Changes to a helical minibinder against an RNA polymerase alpha subunit domain

The target is an RNA polymerase alpha subunit C-terminal domain-containing protein from the Terrabacteria group. All structures and shifts in binding described here are predicted, and none is measured.

Target sequence: MTEANSGHPFPPGMSRPALQALEVAGITSLEDIARHSEAELLKLHGFGPKSIRILRPALEQIGLAFAESGKKR

Starting binder, 93 residues: SLRRERERRVREIVEDMIDALASEYAQIDYPKFLRLSEEFSEDVYELVEEGGFTEEDVEEIRRLLRRYFGEEALRKNAKDIAELFEELRELAR

Predicted starting complex, target first:
Amino acid sequence: MTEANSGHPFPPGMSRPALQALEVAGITSLEDIARHSEAELLKLHGFGPKSIRILRPALEQIGLAFAESGKKR
Amino acid sequence: SLRRERERRVREIVEDMIDALASEYAQIDYPKFLRLSEEFSEDVYELVEEGGFTEEDVEEIRRLLRRYFGEEALRKNAKDIAELFEELRELAR
Repeated sequence: MTEANSGHPFPPGMSRPALQALEVAGITSLEDIARHSEAELLKLHGFGPKSIRILRPALEQIGLAFAESGKKR
Repeated sequence: SLRRERERRVREIVEDMIDALASEYAQIDYPKFLRLSEEFSEDVYELVEEGGFTEEDVEEIRRLLRRYFGEEALRKNAKDIAELFEELRELAR
């Protein structure tokens, strides 16, 4: 049973390809976004610097941020 | 003004082009991709800075996109890129 009001919706301005990529990846809320690094999300077709620029302030407004990259160095 | 609105629309289309191509470079070198995208954007914005925006400008943008990002990236994303060029042509007169 899912009872979650499972998160904040994406802000306006996201491109259709970016929203489609997120849906295919099963990412449906800002909380889901925050589980991923920018580098991981940028691998999604249609997701890029504009998408990051839109999502970062939305995450910050609810006290979240993109996950840290696991890359060494 | 009509010029300012055209410049805004071109900027939005360029941003969408960059997003459409980002996945081709995300696992290679993201800082390099950002630098190339900035340089591409600057070159495009110079084309719309003065006078009218024409079909010749649209074709020059296609050449720039190919030069900065390569034929393979464009081929892999051909549908999204084609739709974005249709939008650019609507601005060209």

The binder's first helix makes most of the contacts. Its Asp19 hydrogen-bonds to the backbone of target Gly48, Lys50 and Ser51, where a loop enters a helix, and to the Ser51 side chain. Binder Glu15 and Asp16 form salt bridges with target Arg53 and Lys50, respectively. Target Pro49 rests against binder Ile18, Phe33 and Leu34, target Leu42 against binder Ala26 and Tyr30, and target Lys43 against binder Gln27. From the fourth helix, binder Asn77 and Asp80 hydrogen-bond to target His45. Every change is made in the binder, and each variant is compared with the baseline, the best design so far.

1. Changing glutamate 12 to aspartate and leucine 84 to phenylalanine is predicted to strengthen binding. In the first helix, Asp12 only grazes target Lys50, as the glutamate does. In the fourth, Phe84 just reaches target Pro17, whereas leucine has no lasting contact. An aromatic ring suits a proline surface, but either change could be responsible. Both enter the baseline.

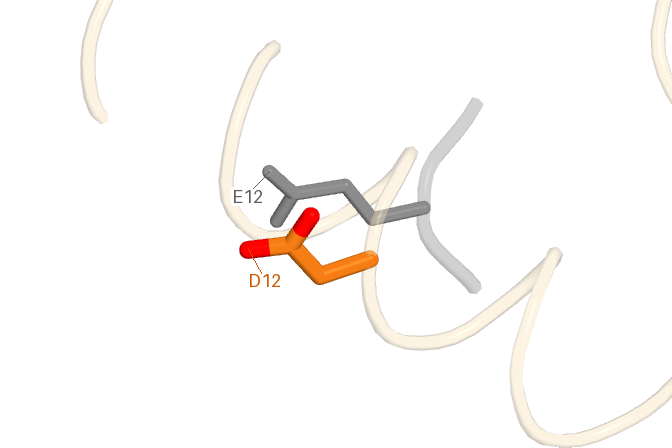
Glutamate 12 to aspartate, with no target residue near enough to draw; close-ups show old side chains in gray, new ones in orange and target residues in blue. These views use one predicted model apiece and draw its polar contacts as dashes; only those that persist from model to model count as bonds in the text.

2. With alanine 26 to methionine and phenylalanine 33 to methionine, computed binding goes down sharply. In the baseline, Ala26 lightly touches target Leu42 and Phe33, in the second helix, lies against target Pro49. The variant has no reliable placement on the target. Added bulk, loss of the ring, or both could be the cause, and neither change is kept.

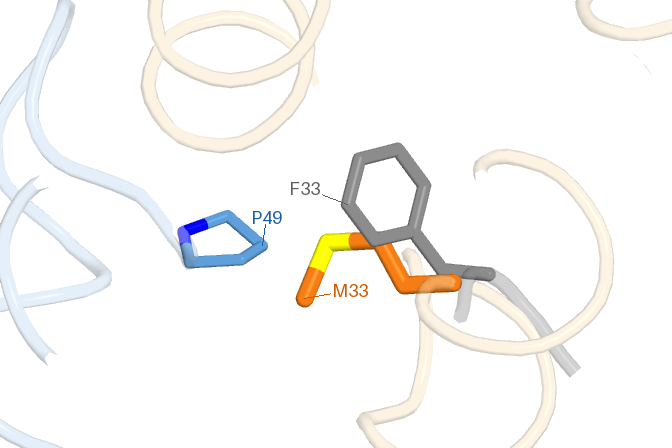
Phenylalanine 33 to methionine beside target Pro49, overlaid on the baseline pose.

3. Aspartate 80 to asparagine sends computed binding up and is carried forward. This fourth-helix residue gives up its hydrogen bond to target His45 and instead brushes target Pro17. A neutral amide may be easier than a carboxylate to accommodate near that nonpolar ring, outweighing the lost bond.

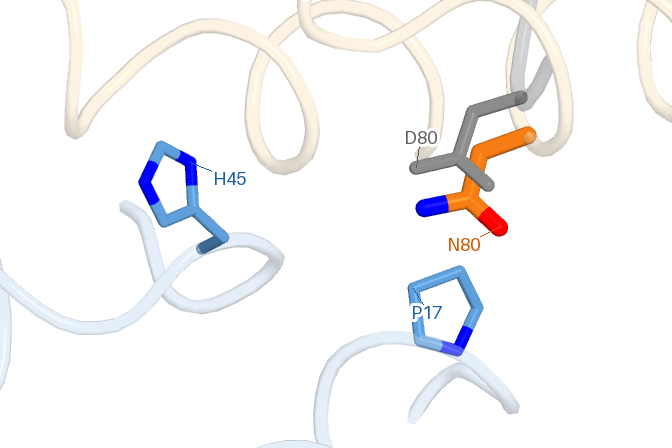
Aspartate 80 to asparagine, with target Pro17 and His45.

4. Glutamine 27 to aspartate, together with asparagine 77 to aspartate, is predicted to weaken binding greatly. Residue 27 still lies against target Lys43, and Asp77 hydrogen-bonds to target His45, which the baseline's Asn77 only skims. These contacts do not explain the loss, and the pair is dropped.

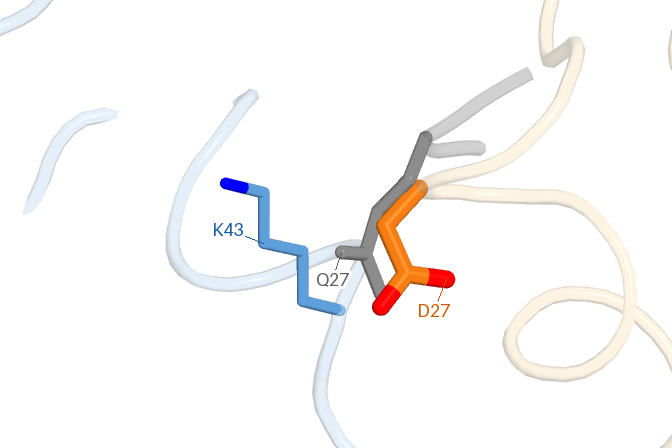
Glutamine 27 to aspartate beside target Lys43.

5. Changing glutamate 24 to phenylalanine and phenylalanine 33 to glycine brings computed binding far down, so the baseline stays. Glu24, in the first helix, hardly reaches target His45, while Phe33 covers target Pro49. The variant cannot be placed with confidence. Glycine removes the ring and may loosen the second helix, though its effect cannot be separated from that of Phe24.

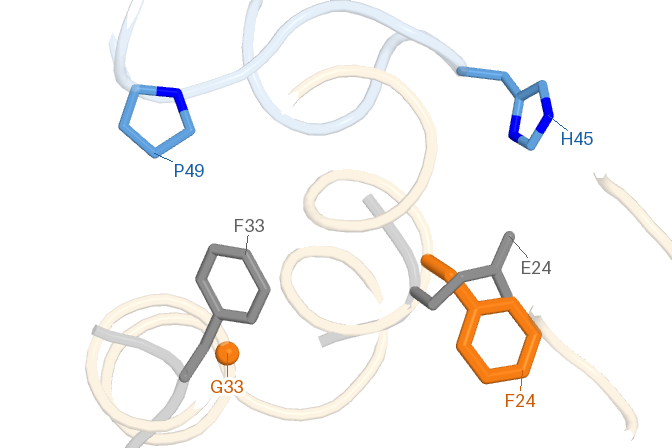
Glutamate 24 to phenylalanine and phenylalanine 33 to glycine, with target His45 and Pro49.

6. Arginine 93 to glutamine is predicted to weaken binding severely and is not adopted. This is the binder's last residue, outside the helices, and neither side chain has a persistent contact with the target. The interface offers no explanation.

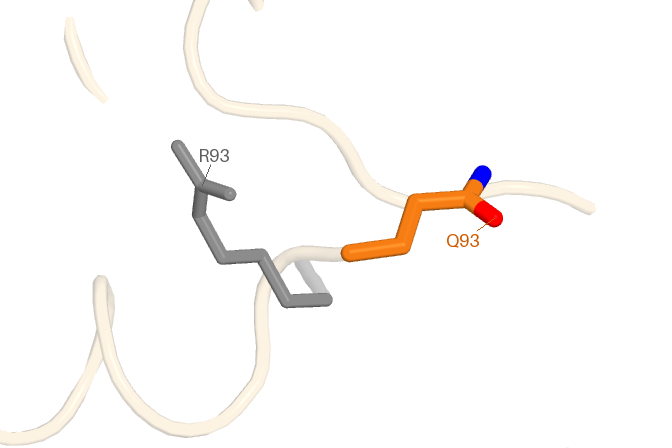
Arginine 93 to glutamine, with no target residue close enough to show.

7. On changing alanine 26 to glycine, computed binding goes down steeply. The alanine's methyl group rests on target Leu42, and without it no dependable bound arrangement emerges. Both that small nonpolar contact and alanine's greater tendency to form a helix may matter. Alanine stays.

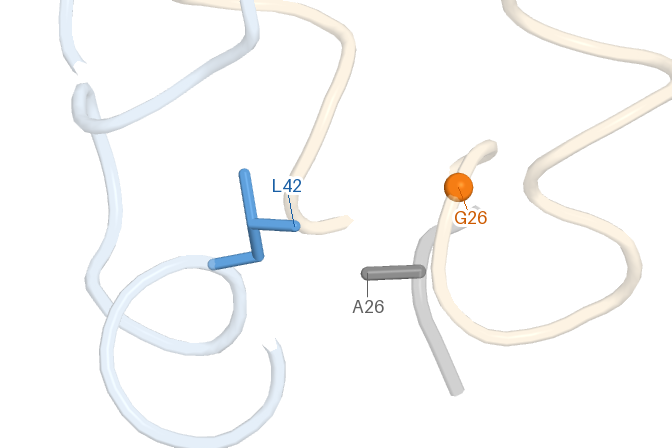
Alanine 26 to glycine beside target Leu42.

8. Glutamate 15 to arginine is predicted to weaken binding greatly and is set aside. Glu15 lies along target Lys50 and forms a salt bridge with target Arg53, whereas the variant's position is uncertain. The change removes the acid and puts a positive charge near two others, making repulsion a plausible contributor.

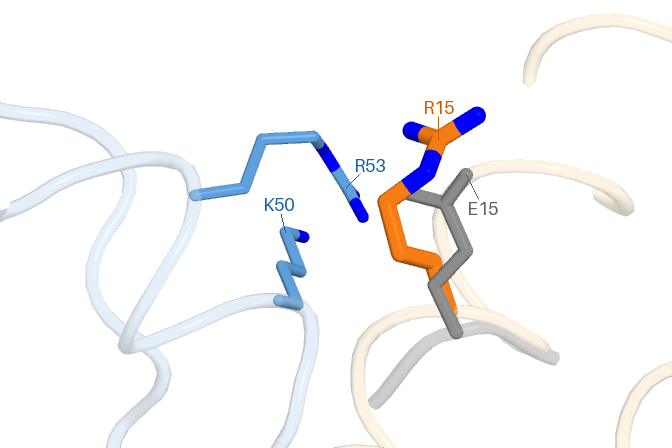
Glutamate 15 to arginine, overlaid on the baseline pose with target Lys50 and Arg53.

9. Glutamate 15 to aspartate leaves computed binding about the same. Although shorter by one carbon, aspartate preserves both the packing against target Lys50 and the salt bridge to target Arg53. Charge appears to matter more than exact reach here. The baseline retains glutamate.

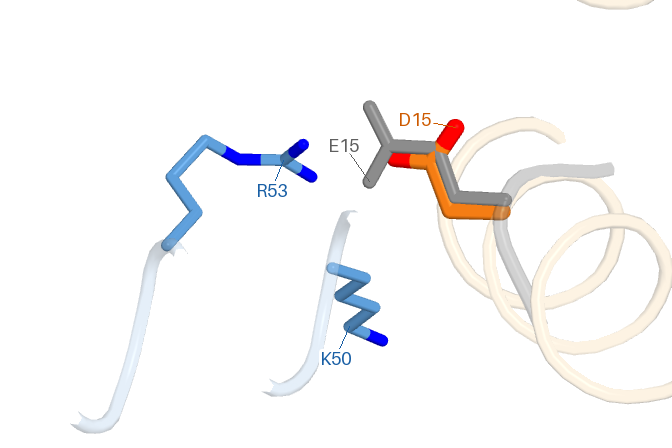
Glutamate 15 to aspartate, with target Lys50 and Arg53.

10. With glutamate 15 to tyrosine, computed binding goes far down. The contacts with target Lys50 and Arg53 give way to an unreliable placement, and the change is dropped. Since tyrosine is neutral, the variants at this position together suggest that losing the acid is costly even without added repulsion.

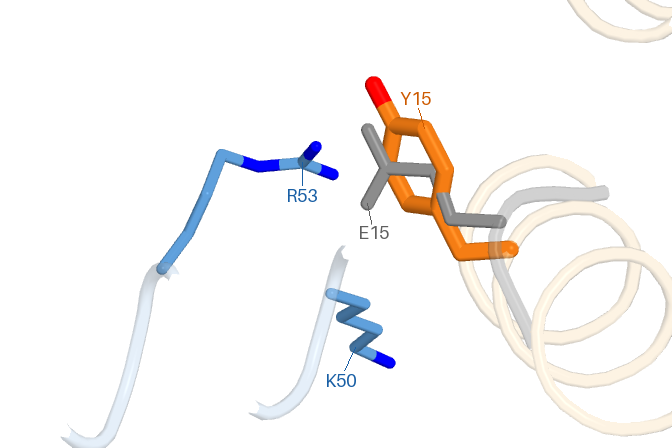
Glutamate 15 to tyrosine, with target Lys50 and Arg53.

11. Changing alanine 22 to leucine and leucine 34 to glutamate is predicted to weaken binding. Ala22, in the first helix, lightly touches target Leu42, Phe47, Gly48 and Pro49, but Leu22 holds no lasting contact. In the second helix, residue 34 trades packing on target Pro49 for a salt bridge with target Arg53. Elsewhere, target Lys50 gains a backbone hydrogen bond from binder Asp12 and a salt bridge with binder Glu15, and binder Ser23 bonds to the backbone of target Gly46. However, binder Ile18 leaves target Pro49, binder Ala26 leaves target Leu42, and binder Asp19 loses its bond to the target's Ser51 backbone. The binder seems to shift, with new polar contacts failing to repay the lost fit. Neither change is kept.

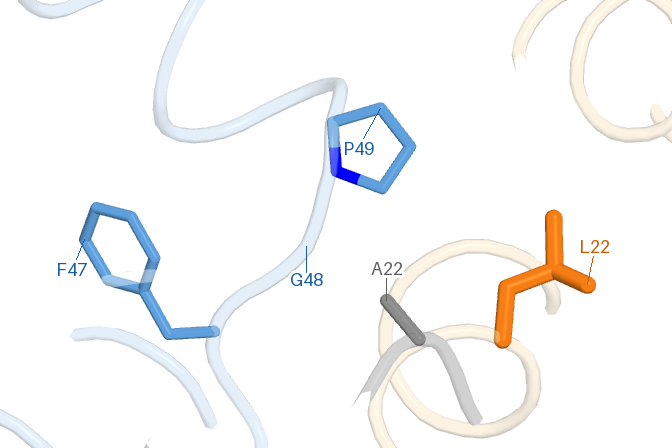
Alanine 22 to leucine, with target Phe47, Gly48 and Pro49.

12. Aspartate 19 to glutamine, paired with alanine 22 to phenylalanine, takes computed binding down sharply. Asp19 bonds to target Gly48, Lys50 and Ser51, with Ala22 close to the same loop, while the variant has no trustworthy placement. Glutamine probably suits the backbone NH groups at a helix start less well than a short acid, and phenylalanine may crowd the loop. Either could be responsible, and both are discarded.

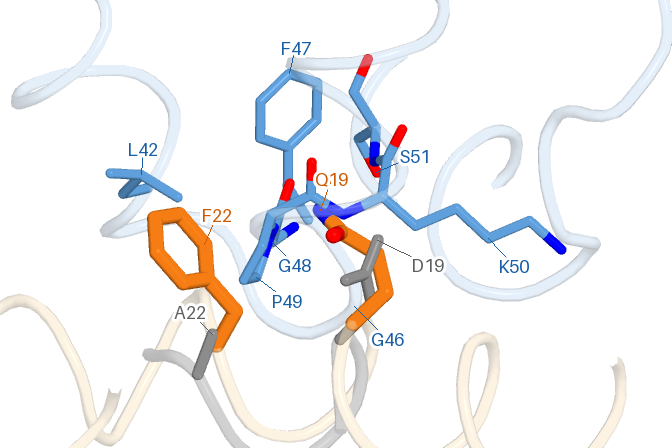
Aspartate 19 to glutamine and alanine 22 to phenylalanine, overlaid on the baseline pose with target Leu42 and Gly46 through Ser51.

13. Alanine 22 to arginine is predicted to weaken binding severely. The light contacts with target Leu42 and Phe47 through Pro49 give way to an ill-defined complex. This single change supports the inference that the helix passes too near the target here for a large side chain. The baseline keeps alanine.

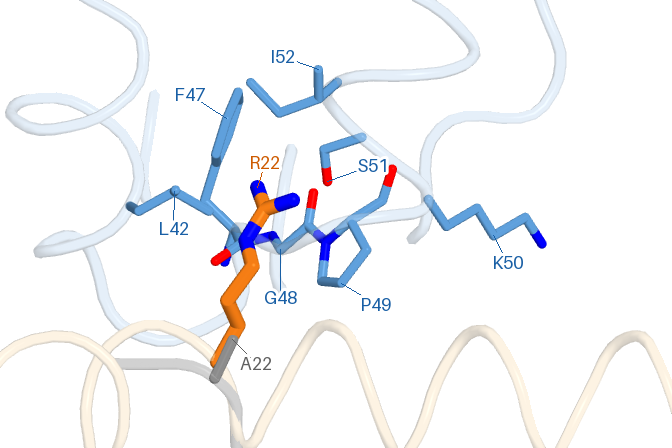
Alanine 22 to arginine, overlaid on the baseline pose with target Leu42 and Phe47 through Ile52.

14. After a change of alanine 26 to glutamate, computed binding goes down steeply. A longer, charged group replaces the methyl against target Leu42, and the binder is no longer placed reliably. Taken with the glycine variant and the paired methionine change, this suggests a snug nonpolar spot sized for alanine, which remains.

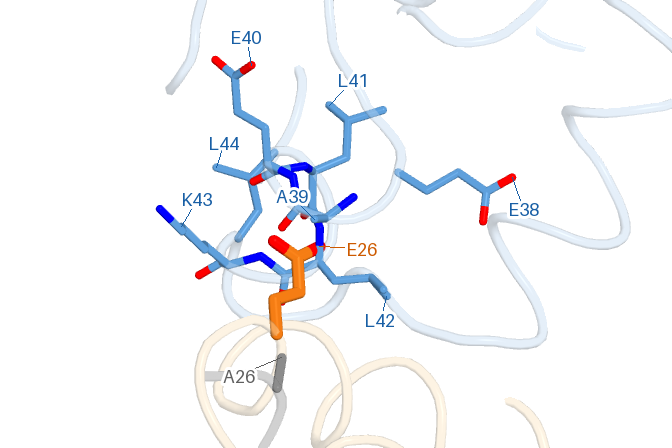
Alanine 26 to glutamate, overlaid on the baseline pose with target Glu38 through Leu44.

15. Phenylalanine 84 to arginine is predicted to weaken binding greatly and is not kept. Phe84 only grazes target Pro17, yet the variant has no convincing bound position. So light a contact hardly accounts for the loss. A nonpolar residue here, whether leucine or phenylalanine, may also support the binder's own fold.

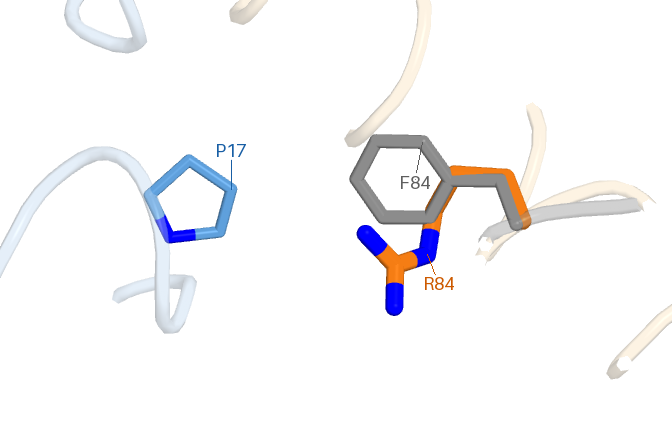
Phenylalanine 84 to arginine beside target Pro17, overlaid on the baseline pose.

16. With glutamate 5 to leucine and phenylalanine 85 to leucine, computed binding goes up, and both changes join the baseline. These positions, in the first and fourth helices, make no sustained target contact before or after, and binder Ile18 loses its packing on target Pro49. The contacts leave the gain unexplained, although an adjustment within the binder is possible.

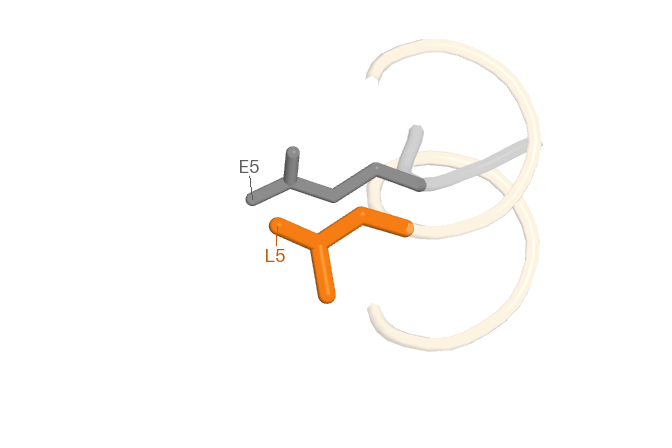
Glutamate 5 to leucine, with no target residue near enough to draw.

17. Changing glutamate 15 to proline and alanine 22 to leucine is predicted to weaken binding greatly. In the baseline, Glu15 engages target Lys50 and Arg53, and Ala22 skims target Phe47 through Pro49. The variant's placement is unresolved. Proline removes the acid and may kink the first helix, while leucine may crowd the target loop. Neither is carried forward.

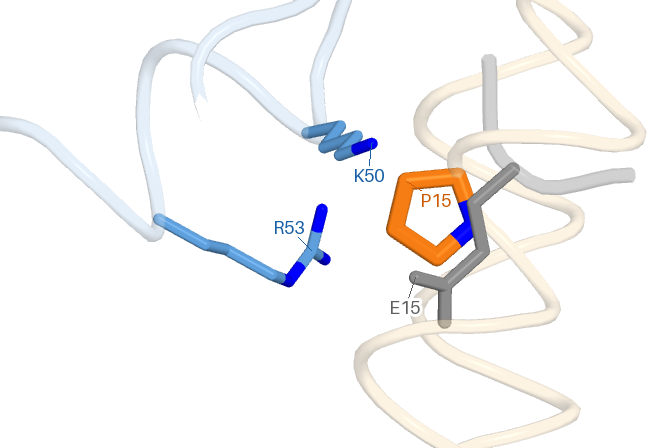
Glutamate 15 to proline, with target Lys50 and Arg53.

The best design is variant 16, with a confidently modelled interface and computed binding far above that of the start. It carries Leu5, Asp12, Asn80, Phe84 and Leu85.

Final binder sequence: SLRRLRERRVRDIVEDMIDALASEYAQIDYPKFLRLSEEFSEDVYELVEEGGFTEEDVEEIRRLLRRYFGEEALRKNAKNIAEFLEELRELAR

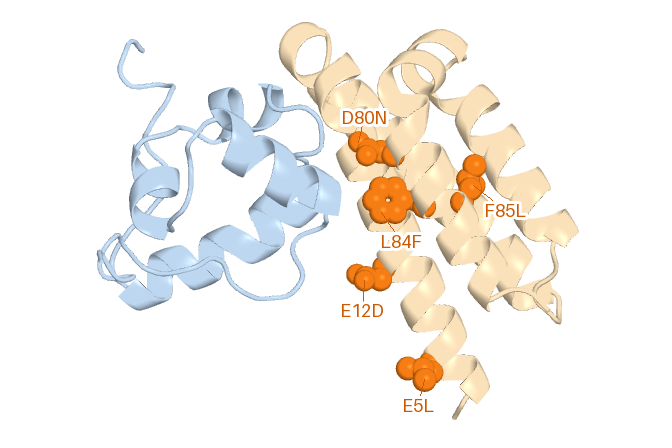
The final complex, with the target pale blue, the binder pale orange and side chains that differ from the start as orange spheres.

The predictions favor a helix that presents acids to the target's Gly48 to Arg53 stretch. In the final model, binder Asp19 caps the start of the target helix, Asp12 and Asp16 pair with target Lys50, and Glu15 pairs with target Arg53, a role aspartate fills about equally well. Further along the binder helix, they favor alanine at positions 22 and 26.

Around these, the favored design sets nonpolar and aromatic side chains on nonpolar patches: binder Ala26 and Tyr30 on target Leu42, Phe33 and Leu34 on target Pro49, and Phe84 on target Pro17. Neutral amides at binder positions 27, 77 and 80 meet target Lys43, His45 and Pro17, respectively, although only Asn80 is tested alone.

The predictions argue against removing the acid at binder position 15, enlarging residue 22, shrinking or enlarging residue 26, and placing arginine at 84. Paired changes also suggest caution in replacing Asp19, Phe33 or Leu34. An extra hydrogen bond or salt bridge does not ensure stronger computed binding, and even a residue without steady target contact, such as binder Arg93, cannot be assumed free to change.